# Side-chain requirements of a minibinder against ribosomal protein uL10

A methionine in a loop, with helices on either side, marked the site examined on the large ribosomal subunit protein uL10 from Alphaproteobacteria. The binder was a helical miniprotein of 64 residues. All structures and changes in binding described here were predicted by computation, and none was measured experimentally.

Target sequence: MKTRQLQKKQIVSDLGQSISNTNTMIVSHYQGLTVKEIMVLRRRIDEIGGNFKVTKNSLVRLAVMNTGFEPLSSLFLGPTAIAFSDNSVALAKIMVDYAKENEKLIIKGGIIDSKLIDTNDIKALAALPSIEELRAKIIGTIIAPATKLVSVLQAPAGQLVRMLNTYSSK

Starting binder: SSPLRRLFRRILYVFMVTNDKEELEKLFAEFEKLLKEIKENGEYNEEDEISKQAFEDLKDIYND

Predicted complex (target, then binder):
């Protein structure tokens, strides 16, 4: 029979593995949200490949040790939840948009690419156009030098496709 | 990074990976001694507070 200690170790380990693949974490207070309201938010975050977790603050503090999210430890007070993802702008947009729809969600702060950011910075990030919107605006409205635009738009995917074609023709 | 943080990282490794209770309890005593020394020297900062809070949380789980 496993003890409560082993269960808590497993939670810390699983959470640590989940956050090791991400560059963004946003901390929020969820007091007063119903289960249905939390499920709506979780679903929106899941759609971008992110995660929304409500876990004991002590376990979260242990899980973020040895990660770039360690400075968030001071925010894990009260009824907190963490949202984490590789897609910082999309996550910020979802969190900010949801907080506008439901004032019970209060964004406390976060870290993006190892930089501590506050609620105002998160709101500013959420207001930025997506990469797709920015690309469409540059191509359709503002003509940049062809060399700079081509280098930004070229992706390793073209090189990967050539490698796969070589492999398959053998 | 602070000596307290480095010591906590070793405690966390022993707690999560090796689970060597004798070593862990020795490291607990070392942590408490170092924490006392840092507070007496007036060198206690926010990084040390983060490490101290994490240490207390780990001890609570260990004593579960």
């Amino acid at each position: 029979m496993k003890t409560r200690q082993l269960q808590k170790k497993q939670i810390v380990s699983d959470l640590g593995q989940s956050i090791s693949n991400t560059n963004t974490m946003i901390v929020s207070h969820y007091q007063g949200l119903t289960v249905k309201e939390i499920m709506v938010l979780r679903r929106r975050i899941d759609e971008i490949g992110g995660n929304f977790k409500v876990t004991k603050n002590s376990l979260v503090r242990l899980a973020v040790m040895n990660t770039g999210f360690e400075p968030l430890s001071s925010l894990f007070l009260g009824p907190t939840a963490i949202a984490f993802s590789d897609n910082s702008v999309a996550l910020a947009k979802i969190m900010v948009d949801y907080a506008k729809e439901n004032e019970k969600l209060i964004i406390k702060g976060g870290i993006i690419d190892s930089k501590l950011i506050d609620t105002n910075d998160i709101k500013a990030l959420a207001a930025l156009p997506s990469i797709e919107e920015l690309r469409a605006k540059i191509i359709g409205t503002i003509i940049a030098p062809a060399t700079k635009l081509v280098s930004v738009l070229q992706a390793p995917a073209g090189q990967l496709v050539r490698m796969l074609n070589t492999y398959s023709s053998k | 990074s602070s000596p307290l943080r480095r010591l906590f990282r070793r405690i966390l490794y022993v707690f999560m990976v090796t689970n060597d209770k004798e070593e862990l309890e020795k490291l607990f005593a070392e942590f408490e001694k170092l924490l006392k020394e840092i507070k007496e020297n007036g060198e206690y900062n926010e990084e040390d507070e983060i490490s101290k809070q994490a240490f207390e949380d780990l001890k609570d789980i260990y004593n579960d």

In the starting model, the binder met the target mainly through its first and third helices. Each variant was built on the best design so far, the incumbent, and compared with it. Substitutions always refer to the binder.

## 1. Positions 5, 8, 15 and 53

R to L at position 5, F to Y at position 8, F to A at position 15 and Q to N at position 53 produced a large predicted loss. No reliable pose emerged. In helix 1, R5 had formed a salt bridge with target E70, F8 had rested on target M65, and F15 had covered target Q5 and K9. Q53, in helix 3, had touched target R61. Losing the charge or the F15 ring could have mattered, but the effects were inseparable.

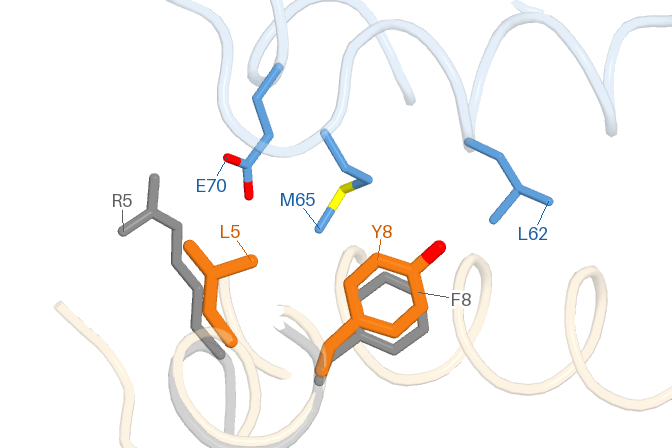
F to Y at position 8 and R to L at position 5, overlaid on the earlier pose near target L62, M65 and E70, with old side chains gray, new ones orange and target residues blue. Each close-up shows one of several predicted models, with close polar atoms joined by dashes; the discussion ignores those that don't recur across predictions.

## 2. Positions 5, 9, 58 and 61

A large predicted loss followed R to E at position 5, R to M at position 9, L to I at position 58 and I to T at position 61. The complex could not be modelled with confidence. Glutamate may have repelled target E70, and methionine lacked the donors with which R9 had hydrogen-bonded to target N66. In helix 3, L58 had contacted target L62, while I61 had lain against target Q5, K8 and L59.

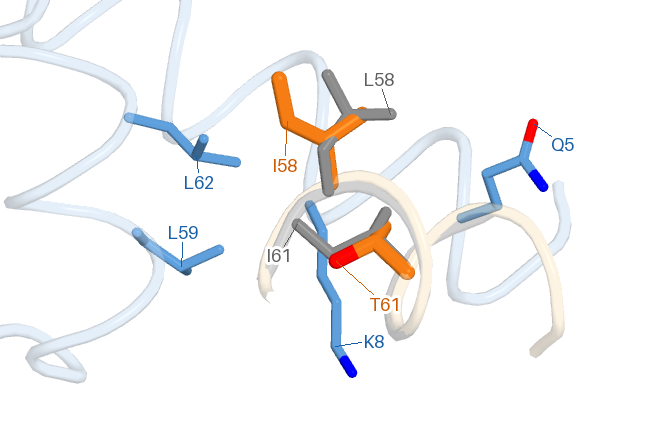
I to T at position 61 and L to I at position 58, overlaid on the earlier pose near target Q5, K8, L59 and L62.

## 3. Positions 16 and 50

M to H at position 16 with I to N at position 50 also brought a large predicted loss. M16, in helix 1, had packed against target K9, V12 and S13, and I50, in helix 3, against target E70 and S73. Both replacements were more polar and plausibly packed less well, although no dependable pose showed this.

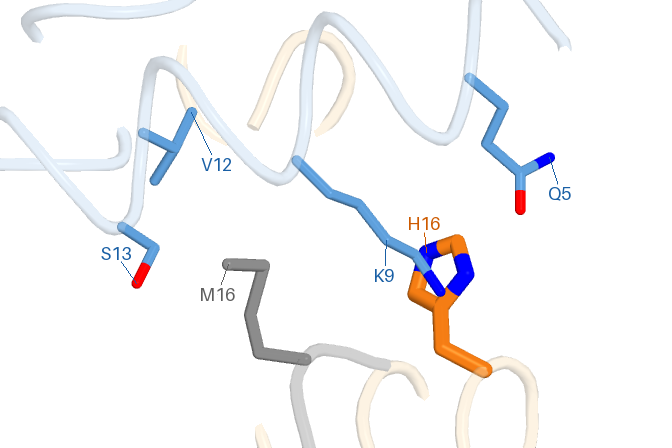
M to H at position 16, overlaid on the earlier pose near target Q5, K9, V12 and S13.

## 4. Positions 9, 15, 54 and 62

This variant combined R to Y at position 9, F to L at position 15, A to I at position 54 and Y to V at position 62, for a large predicted loss. Its placement was uncertain. A54 had sat against target M65, where isoleucine might not fit, and Y62 had made a backbone hydrogen bond with target Q5. The arginine facing target N66 and the ring covering target K9 were also gone.

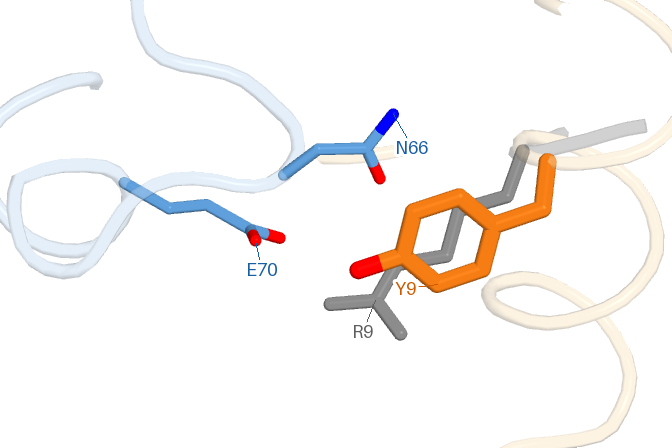
R to Y at position 9, overlaid on the earlier pose near target N66 and E70.

## 5. Positions 16 and 19

The predicted loss was large for M to E at position 16 with N to W at position 19. No trustworthy pose remained. Glutamate brought charge beside the hydrophobic target V12, while tryptophan replaced a small loop residue that had hydrogen-bonded to target K9. Either could have been responsible.

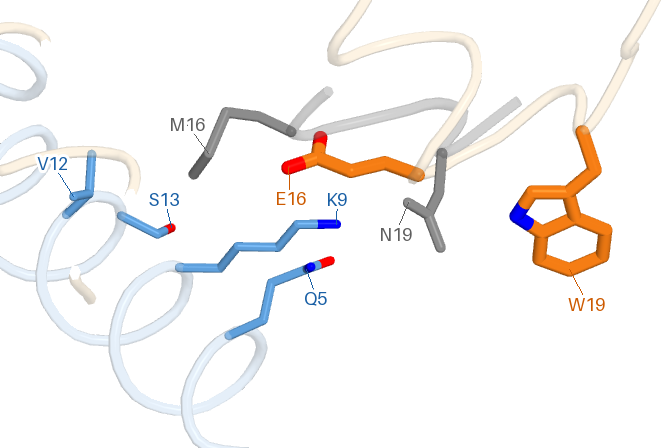
N to W at position 19 and M to E at position 16, overlaid on the earlier pose near target Q5, K9, V12 and S13.

## 6. Position 60

D to E at position 60 left predicted binding essentially unchanged, and the incumbent stayed. Neither acid made a lasting contact from this helix 3 position. Binder R9 lost its hydrogen bond and packing with target N66, apparently at little cost.

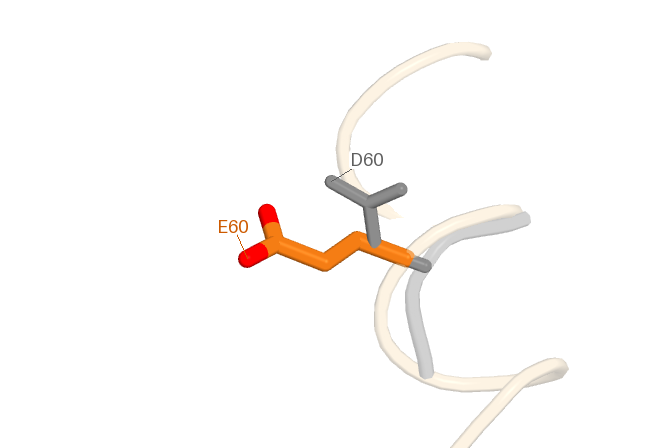
D to E at position 60, with no target residue close enough to be drawn.

## 7. Position 64

D to Y at position 64 caused a large predicted loss. The terminal aspartate had formed a salt bridge with target K8. Tyrosine instead packed against and hydrogen-bonded to target R4, while binder R9 stopped packing against target N66. The new contacts seemed a poor substitute for the charge pair.

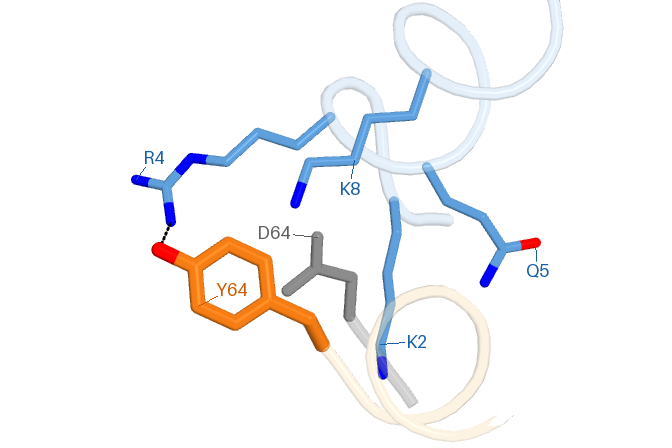
D to Y at position 64, beside target K2, R4, Q5 and K8.

## 8. Positions 9 and 57

R to K at position 9 and D to E at position 57 preserved both charges, yet gave a large predicted loss. K9 of the binder only grazed target M65, N66 and E70. E57 still touched target S58, but lacked the aspartate's salt bridge to target R61 and its contact with target L62. A new hydrogen bond from binder Q53 to R61 did not compensate, suggesting that side-chain geometry mattered beyond charge.

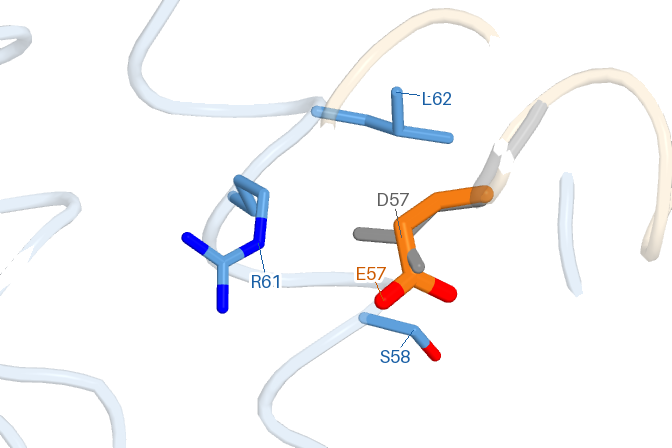
D to E at position 57, beside target S58, R61 and L62.

## 9. Position 51

S to H at position 51 yielded a predicted gain and was carried forward. The serine, in helix 3, had made no steady contact, whereas histidine hydrogen-bonded to target E70. Binder I50 also gained packing against target M65. The longer side chain probably helped by reaching the target, even though binder E47 now lay near the like-charged E70.

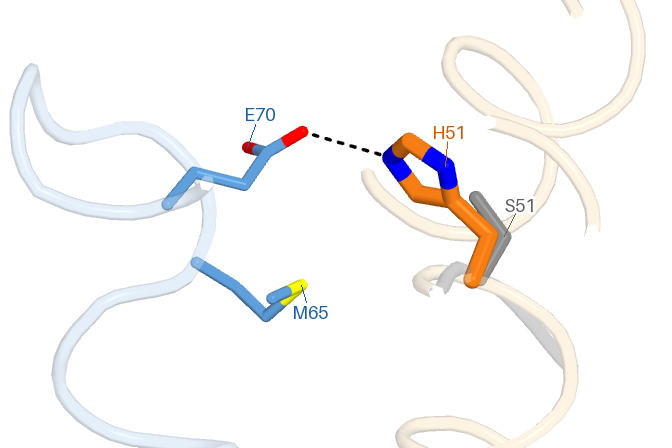
S to H at position 51, beside target M65 and E70.

## 10. Positions 5, 21, 57 and 64

R to Y at position 5, K to P at position 21, D to R at position 57 and D to N at position 64 led to a large predicted loss. No credible pose was obtained. The binder gave up its charged partners for target E70, R61 and K8, and R57 may have repelled R61. Proline could also have disturbed helix 2, where K21 had made no steady target contact.

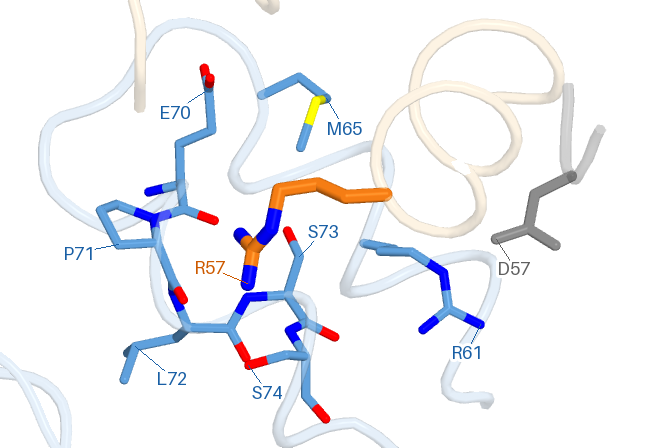
D to R at position 57, overlaid on the earlier pose near target R61, M65, E70, P71, L72, S73 and S74.

## 11. Position 64

With D to W at position 64 came a large predicted loss. The binder could no longer be placed reliably. Like tyrosine, tryptophan could not form the salt bridge with target K8, so the terminus appeared to need its negative charge, a small side chain, or both.

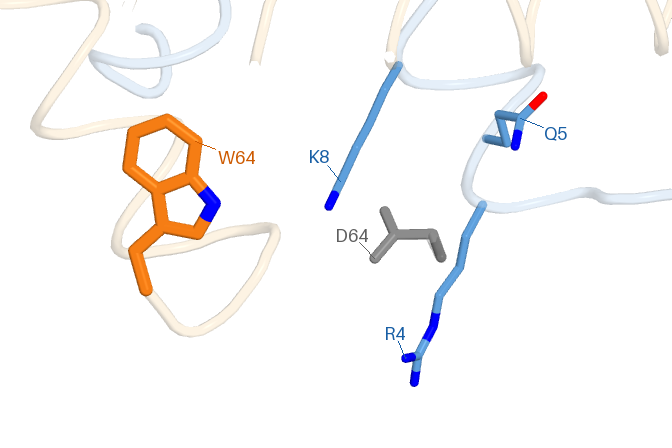
D to W at position 64, overlaid on the earlier pose near target R4, Q5 and K8.

## 12. Positions 12 and 46

L to F at position 12 and E to K at position 46 gave a predicted gain, and this variant became the incumbent. L12, in helix 1, had only brushed target L62, M65 and N66, whereas phenylalanine packed against target V12. Position 46 made no steady contact before or after. Binder H51 exchanged its hydrogen bond to target E70 for packing against target M65, while binder I50 and D57 regained contact with target E70 and L62, respectively. Better hydrophobic filling was a plausible cause, although the charge reversal could have contributed.

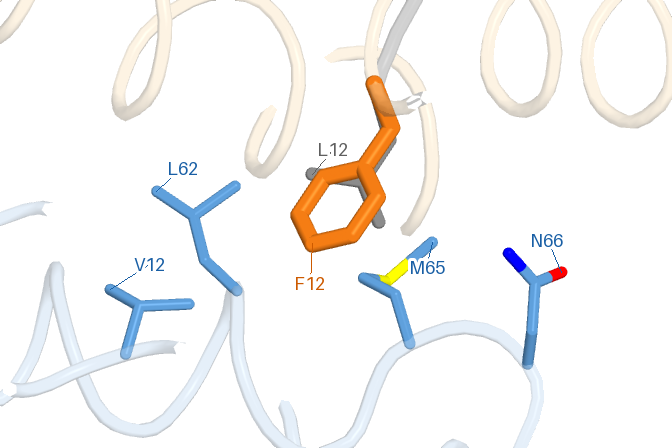
L to F at position 12, beside target V12, L62, M65 and N66.

## 13. Positions 8, 15, 61 and 62

A large predicted loss accompanied F to A at position 8, F to Q at position 15, I to Q at position 61 and Y to Q at position 62. The pose became indeterminate. The substitutions stripped hydrophobic bulk from around target L62 and M65 (binder F8) and target Q5 (the others), probably leaving too little surface to bury.

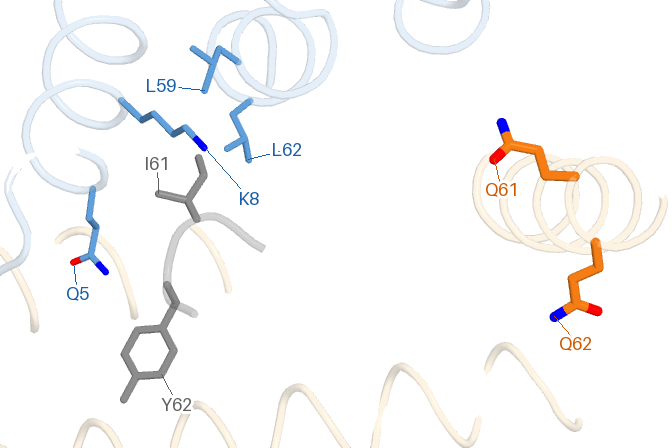
I to Q at position 61 and Y to Q at position 62, overlaid on the earlier pose near target Q5, K8, L59 and L62.

## 14. Position 19

N to E at position 19 made no appreciable predicted difference and was not retained. The hydrogen bond to target K9 became a salt bridge, while binder I50 lost contact with target E70. A charge pair in this loop may have earned little over solvation by water.

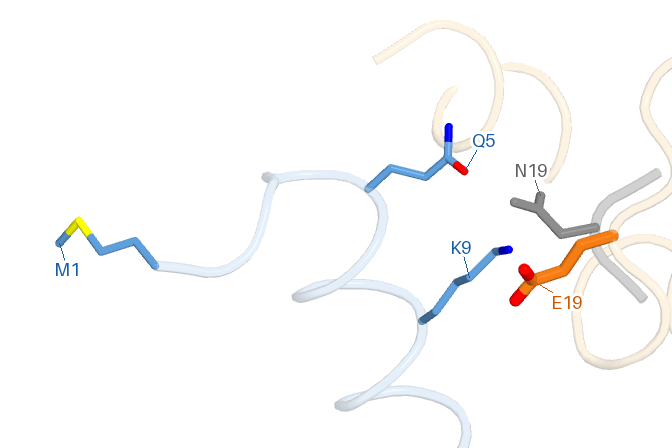
N to E at position 19, beside target M1, Q5 and K9.

## 15. Positions 12 and 16

F to M at position 12 with M to P at position 16 resulted in a large predicted loss. M12 left target V12 and scarcely reached target L62 and N66, and P16 kept none of the methionine's contacts. Binder N19 and I50 also disengaged from target K9 and E70, respectively. Besides the lost packing, proline may have distorted helix 1.

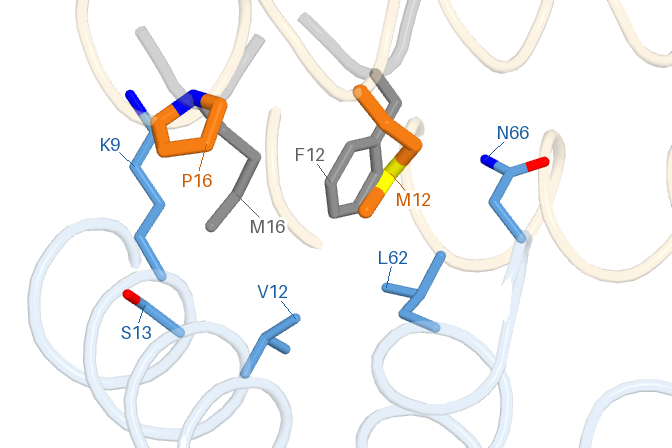
M to P at position 16 and F to M at position 12, beside target K9, V12, S13, L62 and N66.

## 16. Positions 12 and 63

The prediction held level after F to Y at position 12 and N to Q at position 63, so the incumbent remained. Tyrosine touched target V12 and L62 only lightly, and neither amide at position 63 engaged the target. An aromatic ring at position 12 thus seemed adequate even without close packing against V12.

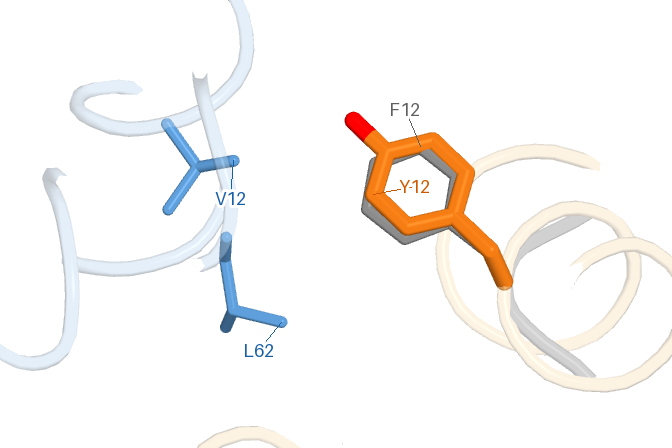
F to Y at position 12, beside target V12 and L62.

## 17. Positions 15, 16, 57 and 64

F to D at position 15, M to H at position 16, D to L at position 57 and D to W at position 64 incurred a large predicted loss. No convincing pose was found. Helix 1 turned polar against target Q5, K9 and V12, and the acids paired with target R61 and K8 disappeared. W64 alone had already sufficed for such a loss, so little could be inferred about the others.

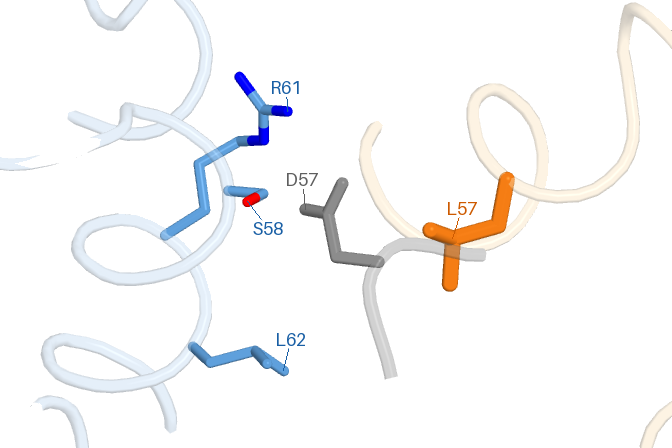
D to L at position 57, overlaid on the earlier pose near target S58, R61 and L62.

## 18. Positions 14, 48, 60 and 61

V to I at position 14, D to A at position 48, D to E at position 60 and I to L at position 61 delivered a predicted gain and were adopted. Positions 14 and 48 remained without steady contacts. E60 now formed a salt bridge with target K56. L61 kept the backbone hydrogen bond to target Q5 and the packing against Q5 and K8, but released target L59. Binder N19 and L58 lost their contacts with target K9 and L62. Because E60 alone had been neutral in an earlier background, any benefit probably depended on other substitutions.

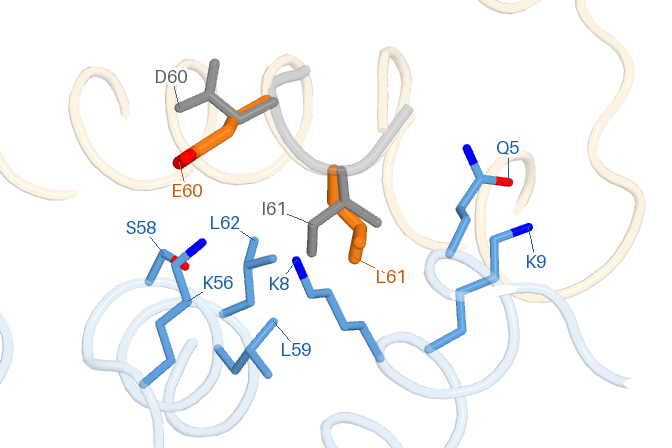
I to L at position 61 and D to E at position 60, beside target Q5, K8, K9, K56, S58, L59 and L62.

## The resulting design and the preferences of the site

Variant 18 was the best overall, with a confidently modelled interface and a large predicted gain over the start. It carried F12, I14, K46, A48, H51, E60 and L61.

Final binder: SSPLRRLFRRIFYIFMVTNDKEELEKLFAEFEKLLKEIKENGEYNKEAEIHKQAFEDLKELYND

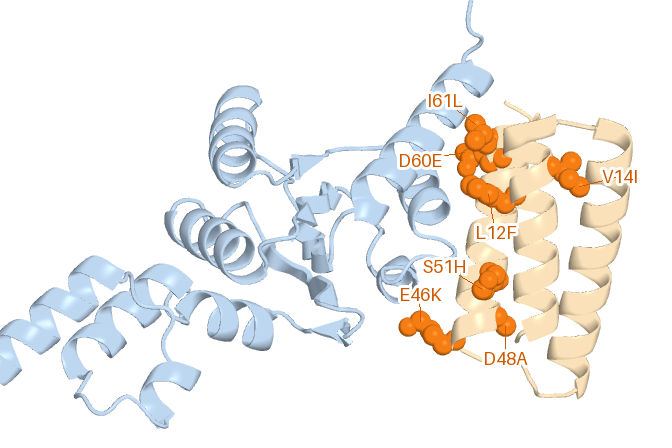
The final complex, with the target pale blue, the binder pale orange and side chains that differ from the start as orange spheres.

The predictions favored a well-packed centre edged by complementary charges. Target M65 was surrounded by binder F8, I50, H51 and A54, with histidine preferred to serine at position 51. Along the target helix bearing Q5 to S13, the favored designs had an aromatic residue at position 12, F15, M16 and a branched hydrophobic residue at position 61.

Around this centre, the predictions favored binder R5 and R9 facing target E70 and N66, and aspartates at positions 57 and 64 facing target R61 and K8. Glutamate at position 60 could reach target K56, while binder positions 19 and 63 tolerated polar alternatives.

The clearest thing to avoid was a bulky aromatic in place of D64. Polar or helix-breaking replacements of the packing residues, and changes to the length or charge of salt-bridging side chains, were also disfavored, although that evidence came from combined substitutions.